# A minibinder for NADH dehydrogenase assembly factor 3

The target was NADH dehydrogenase [ubiquinone] 1 alpha subcomplex assembly factor 3 from Ceratocystidaceae, or possibly one domain of it.

Target sequence: MGSLDVLGNLPVPGSSVTTCTPRGFKLHNGKMTDNGDAIMMFSDHVVRWRPWEHKKMGGHMRILNDKGQLDLPEEVFGVFDVMWPRPDMIIFGSGPSIAPMSPAMRDVFVRLGIRVDVLDTRNAAAQYNLLATERGVEAIAAALFPMGWKDGVGAENA

Starting binder sequence: SDEEKKLKEREKRYERFLEKLNQIPSIPDLDDLYKFVMKILERKKEYYKGKNKKLAELIKEFMKRLEKHYKKVKKKKKKKKKDSGDDDDDF

Structure prediction before any mutation:
Amino acid sequence: MGSLDVLGNLPVPGSSVTTCTPRGFKLHNGKMTDNGDAIMMFSDHVVRWRPWEHKKMGGHMRILNDKGQLDLPEEVFGVFDVMWPRPDMIIFGSGPSIAPMSPAMRDVFVRLGIRVDVLDTRNAAAQYNLLATERGVEAIAAALFPMGWKDGVGAENA
Amino acid sequence: SDEEKKLKEREKRYERFLEKLNQIPSIPDLDDLYKFVMKILERKKEYYKGKNKKLAELIKEFMKRLEKHYKKVKKKKKKKKKDSGDDDDDF
């Protein structure tokens, strides 16, 4: 396939994000979603994901706490509790704007031994593509909310 | 003891994964995640079989629980009306 002659001729992972839309994503492997779901990526798998539906989430379509911090309960990250090996790093895309991570959510990833970075979703996708290509899909995970995310509402075209 | 404490912590980890399956909206994604994790658990079980018998037994029991939970979640999703192609065409 069209192997890129960049950084040592590494092939592009199928989980690489080619397009961020207001309500979804298009991936290098041809998969796409545009219904407002988030996606989570690990070991070149990409799954649609609705963490806001977890019983511990207090508000409809909310991922931020009252301080504007990304604040998801540990249970929505349960795949990392069973992965072997675990990734070195997870990249969060918090929608159109970067959000800080709550101390409680940060502690989840400290316990797991996984480094965390939070970016707006467009930049998070670009960073995932770069790092997953360079370091391998087992080393880098991502969790991306759509570019149209409005906390309390969901992903909209506005 | 330290060993019992570590086993209880691993049980908590496994319970968190069972809860993660509830957050996956589509059957193809659920199937993919299930198969991925079962393969990991099988390798881990075999690795610990001669190294930590209690942990290997914990993994074995969790694999049974995971299979049951997966079938239950999948059955619930099949009962919901789904248009043809939603699971593949949407993602």

Every structure and binding outcome here came from prediction, and nothing was measured.

## The binder's first helix, connecting loop and tail

Design 1 made the swaps Glu19Ile, Pro25Leu and Ser26Ala in the starting binder, the initial baseline. By the model, it was far less likely to bind. Glu19, in the first helix, had lacked a steady partner, while loop residues Pro25 and Ser26 had only grazed target Arg50 and Arg48. The variant could not be placed reliably, and those faint contacts did not explain why.

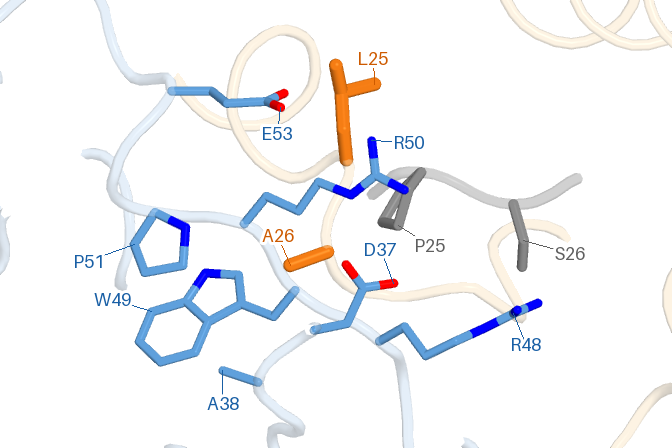
Pro25Leu and Ser26Ala on the earlier pose, with old side chains gray, new ones orange and target residues, including Arg48 and Arg50, blue. The close-ups each come from a single predicted structure, whose polar contacts are dashed; the text counts only contacts that most of the models share.

Design 2 carried Arg16Glu alone, and the predicted chance of binding fell sharply. Arg16 had reached from the first helix to form a salt bridge with target Asp81, whereas glutamate held no lasting contact. Reversing the charge probably turned attraction into repulsion.

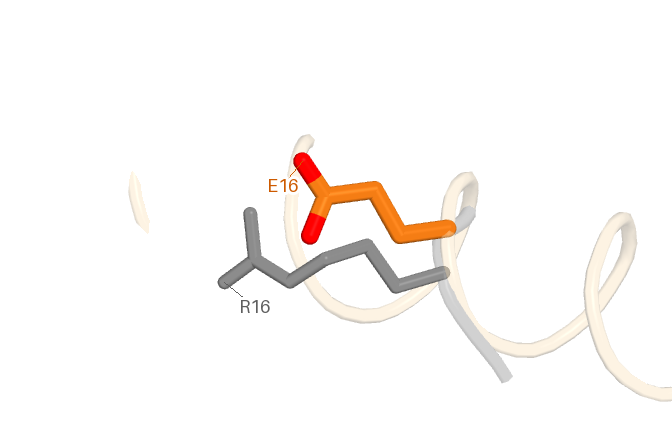
Arg16Glu, with the old binder laid onto the new pose and no target residue near enough to draw.

Design 3 put Phe91Ile at the tip of the tail and was about as likely to bind, by the model, so the baseline stayed. Isoleucine kept the ring's contacts with target Thr33, Val46 and Arg48 but lost others, including Leu27, Met32 and Ile39. Apparently the full reach of the ring was dispensable.

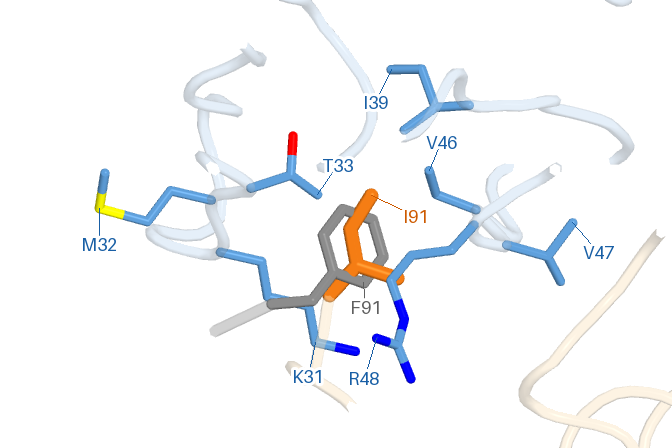
Phe91Ile beside target Thr33, Ile39, Val46 and Arg48.

Design 4 combined Gln23Thr, Lys44Arg and Asp86Glu, and the model judged it more likely to bind. At the end of the first helix, Gln23 had rested against target His54. Thr23 instead hydrogen-bonded to target Trp49, made a backbone-to-backbone hydrogen bond with Arg50 and touched Val76. Binder Arg44 lay against target Trp84 as lysine had, and tail position 86 stayed free. Threonine's new contacts offered a plausible explanation, though no swap was tested alone. All three were carried into the new baseline.

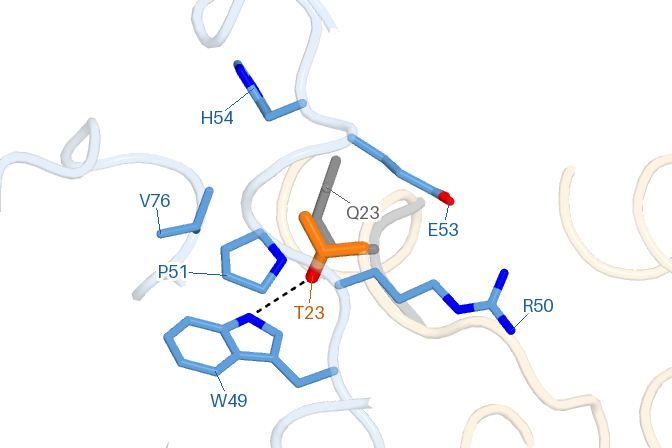
Gln23Thr near target Trp49, Arg50, His54 and Val76.

## The contact faces of the two helices

With Arg13Lys, Phe17Met and Asp32Glu, design 5 was much less likely to bind in the model. Lys13 lost arginine's contact with target Asp81. Phe17 had covered target Gly78, Val79 and Val82, of which methionine reached only Val82. Glu32, in the second helix, kept target His45 and added a salt bridge to Lys31, but the binder shifted. The first helix's losses may have outweighed that gain.

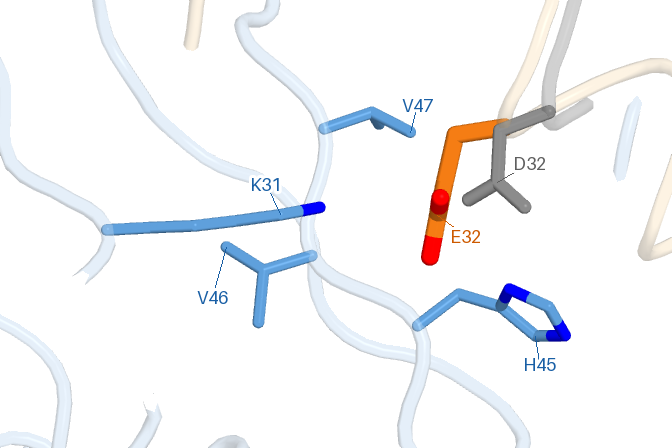
Asp32Glu beside target Lys31, His45 and Val47.

Design 6, Phe17Ala, lowered the modelled likelihood of binding. Alanine scarcely reached target Gly78 and Val82, and binder Thr23 lost its hydrogen bonds. A glycine leaves a shallow hollow in a helix surface, which the flat ring presumably filled better than a methyl group could.

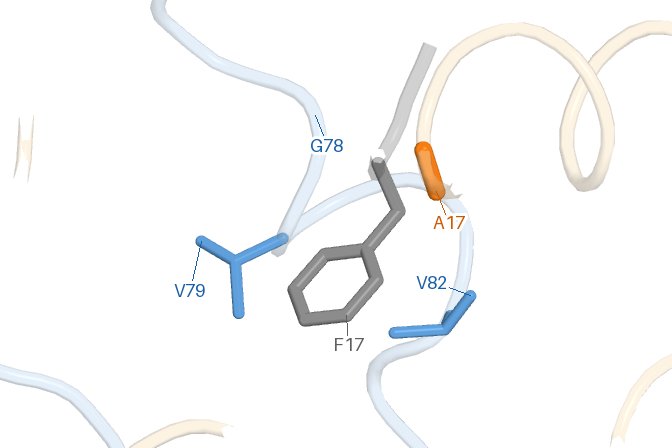
Phe17Ala facing target Gly78, Val79 and Val82.

Design 7 changed the second helix with Asp29Gln, Asp32Asn and Arg44Tyr, and binding was predicted to be far less likely. Asp29 had held target Arg48 by a salt bridge and a hydrogen bond to its backbone, while Gln29 merely leaned on target Arg50. Asn32 lost the hydrogen bond to target His45. Tyr44 engaged target Met83 and Trp84, so the neutralized aspartates were the more likely cause, though neither was isolated.

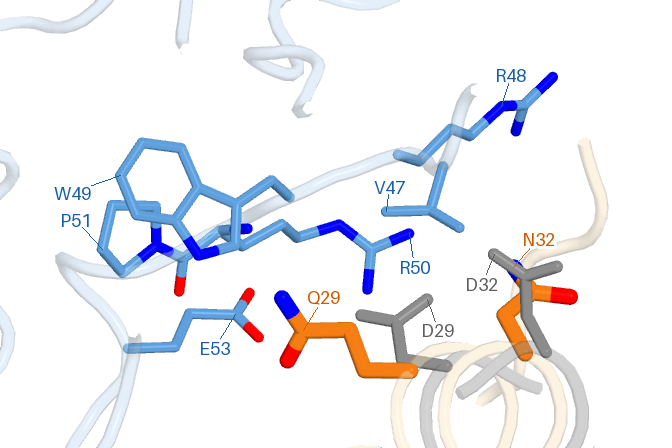
Asp29Gln and Asp32Asn with target Val47, Arg48 and Arg50, the old binder overlaid on the new pose.

Design 8 introduced Glu19Gln, Asp29Glu and Arg44Phe, leaving it far less likely to bind by the model. In the baseline, Glu19 had hydrogen-bonded to target His54, Asp29 had paired with target Arg48, and Arg44 had met target Trp84. No dependable complex emerged to show new contacts. Glutamate's extra length may have spoiled the pairing at position 29, but the other swaps could equally have mattered.

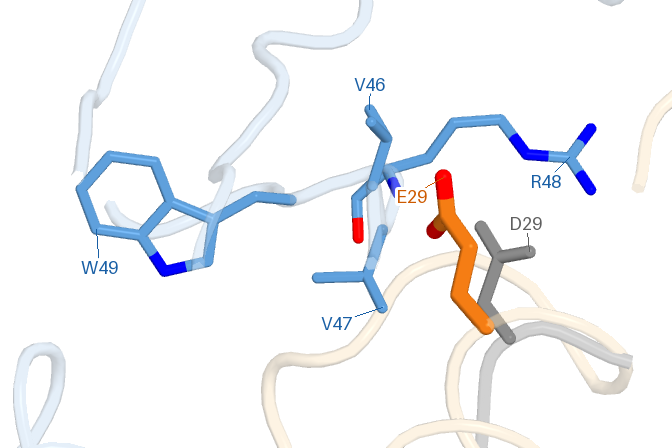
Asp29Glu placed on the earlier pose, near target Val47 and Arg48.

For design 9, with Thr23Glu, Ile40Val and Arg43Trp, the computed prospect of binding dropped steeply. Glu23 gave up threonine's hydrogen bonds and only brushed target His54. Binder Ile40 and Arg43 had both contacted target Trp84. In the shifted complex, Val40 lay on target Phe42, Ser43, His45 and Met83, and Trp43 on target Val137 and Glu138. This new packing seemingly could not replace the old.

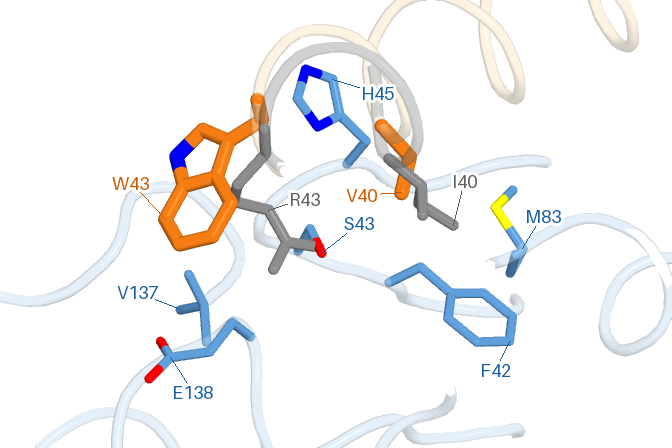
Ile40Val and Arg43Trp with target Phe42, Met83, Val137 and Glu138, the old binder overlaid on the new pose.

Val37Trp was the only swap in design 10, which the model found much less likely to bind. Val37 had sat against target Val82, a residue also contacted by binder Tyr14 and Phe17. The variant had no trustworthy placement, suggesting that an indole ring was too bulky where the helices met the target.

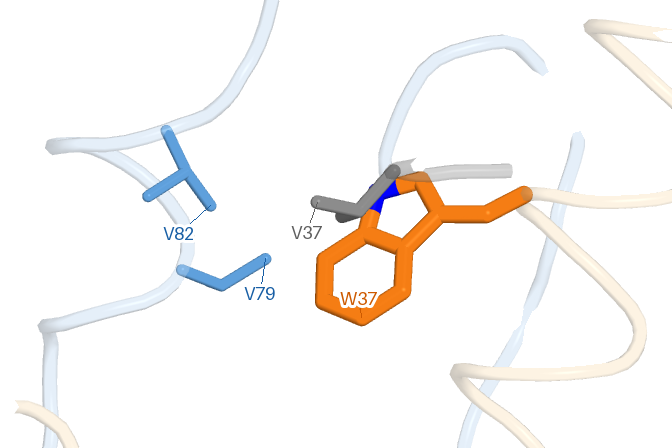
Val37Trp next to target Val79 and Val82.

## Along the target's strands

Design 11 brought together Glu19Asp, Pro25Tyr and Asp32Ala, and it was predicted far less likely to bind. Pro25 had nestled against target Arg48, Trp49 and Arg50 in the baseline, but tyrosine only skimmed Arg50 and Glu53. The shorter Asp19 lost target His54 and Glu75, and Ala32 had no side-chain group to hydrogen-bond with target His45. The binder moved, and any of these losses could have contributed.

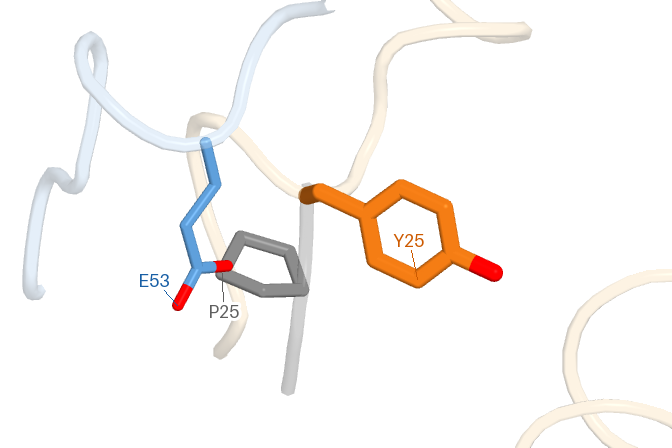
Pro25Tyr near target Glu53, with the old binder superimposed on the new pose.

Design 12 tested Pro25Ile by itself, and binding became far less likely by the model. Isoleucine found no stable partner, and the binder changed position. Proline's ring restricts the backbone, so it probably shaped the loop to fit around target Trp49 in a way that hydrophobicity alone could not.

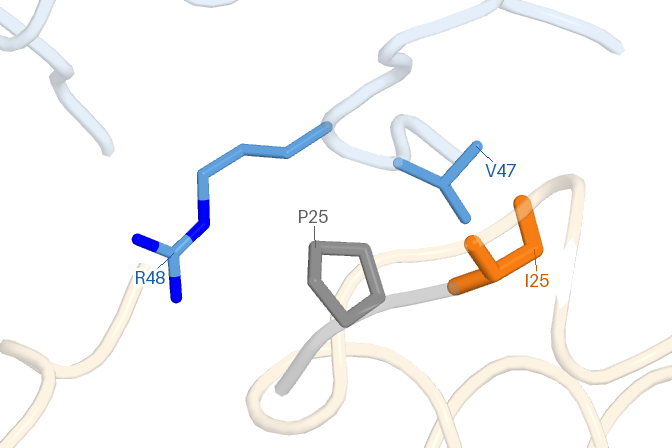
Pro25Ile near target Val47 and Arg48, with the old binder superimposed on the new pose.

Design 13 contained Asp2Glu, Phe36Val and Phe91Leu, and its modelled chance of binding was much lower. Binder position 2 had no steady contact before or after. Phe36 had spanned target Phe42, Ser43, His45 and Met83, of which valine retained Phe42 and His45. Leu91 came away from the target as the pose changed. The earlier tolerance of isoleucine at 91 pointed toward position 36, without clearing leucine.

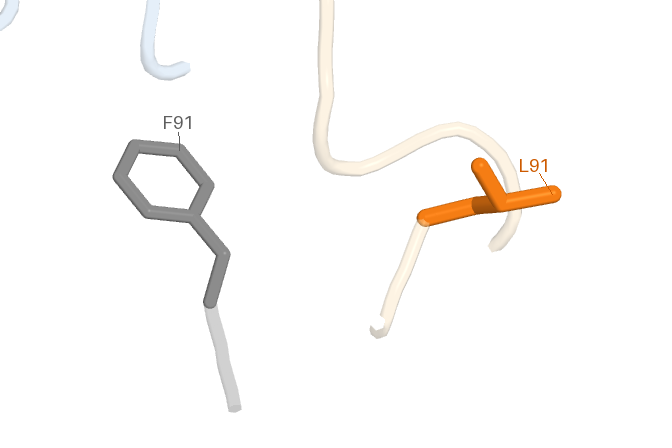
Phe91Leu, with the old binder laid onto the new pose and no target residue within drawing range.

## Around the target's helix and the loop beyond it

Design 14 made the swap Arg16Gln and was far less likely to bind, according to the model. In this baseline Arg16 formed salt bridges with target Glu74 and Asp81, despite the nearby positive charge of target Arg111. Glutamine hardly reached Asp81, and the binder shifted. Together with Arg16Glu, this suggested that the site needed a positive charge and that polarity was insufficient.

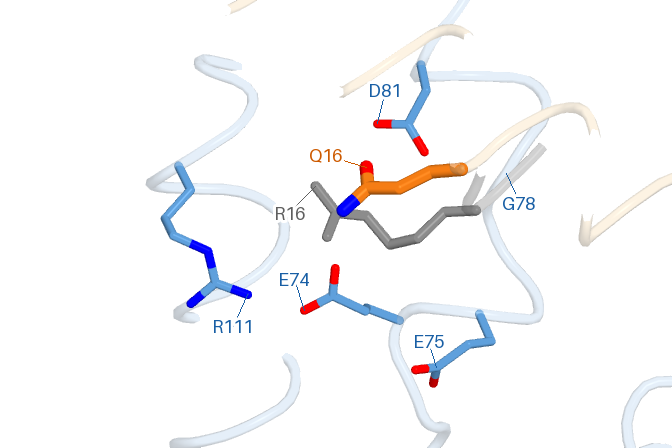
Arg16Gln among target Glu74, Glu75, Asp81 and Arg111.

In design 15, Phe36Val alone greatly reduced the predicted likelihood of binding. Valine again lost target Ser43 and Met83, and the displaced binder no longer paired its Arg16 with target Glu74. The large ring likely steadied the second helix across the target's strand and neighboring loop. This swap could therefore have accounted for design 13 by itself.

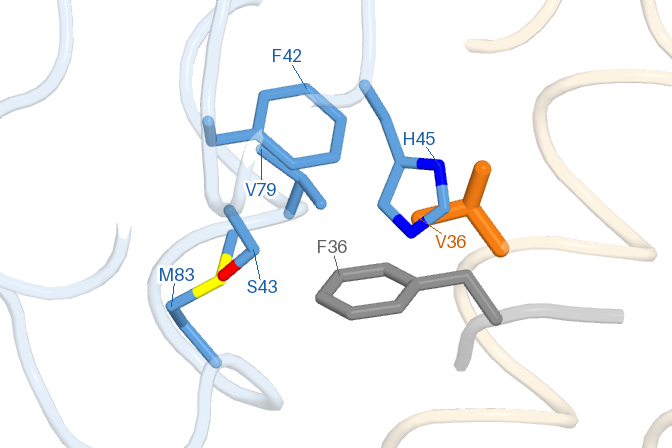
Phe36Val facing target Phe42, Ser43, His45 and Met83.

Design 16 placed Lys20Phe in the first helix and was more likely to bind, by the model. Lysine had touched target Val76 and Gly78 and hydrogen-bonded to the Val76 backbone. Phenylalanine gave up that bond but extended the packing to target Met40, Trp49, Phe77 and Val79. Covering this nonpolar patch apparently outweighed the losses, which included binder Thr23's hydrogen bond to target Trp49. The swap was kept.

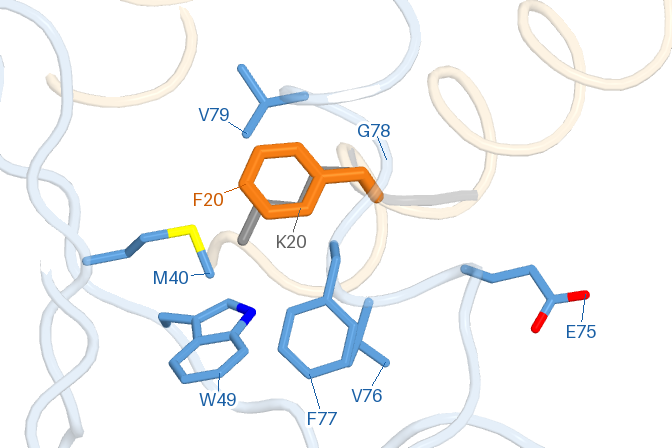
Lys20Phe among target Met40, Trp49, Val76, Phe77 and Val79.

## The whole interface

The best design overall was design 16, carrying Lys20Phe, Gln23Thr, Lys44Arg and Asp86Glu. Its interface was predicted with confidence, and by the model it was far more likely to bind than the starting binder.

Final sequence: SDEEKKLKEREKRYERFLEFLNTIPSIPDLDDLYKFVMKILERRKEYYKGKNKKLAELIKEFMKRLEKHYKKVKKKKKKKKKDSGEDDDDF

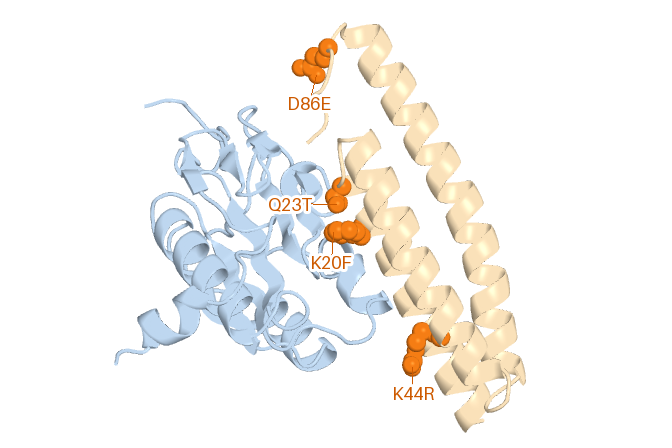
The final complex, with the target pale blue, the binder pale orange and the changed side chains as orange spheres.

The predictions favored an aromatic core on the binder: Phe17 over target Gly78 and Val82, Phe20 against target Met40, Trp49 and Phe77, and Phe36 across target Phe42 and Met83. Beside that core they preferred a compact valine at 37 and proline at 25, while position 91 accepted phenylalanine or isoleucine.

Among the polar contacts, they favored a positive Arg16 facing target Glu74 and Asp81. Support for binder Thr23 by the target's Arg50 backbone, Asp29 by target Arg48, and Glu19 and Asp32 by the target's histidines was less certain, because it came only from combined swaps. The changes to avoid, by the model, were shrinking the rings at 17 and 36, removing the positive charge at 16, replacing the proline at 25 and crowding position 37.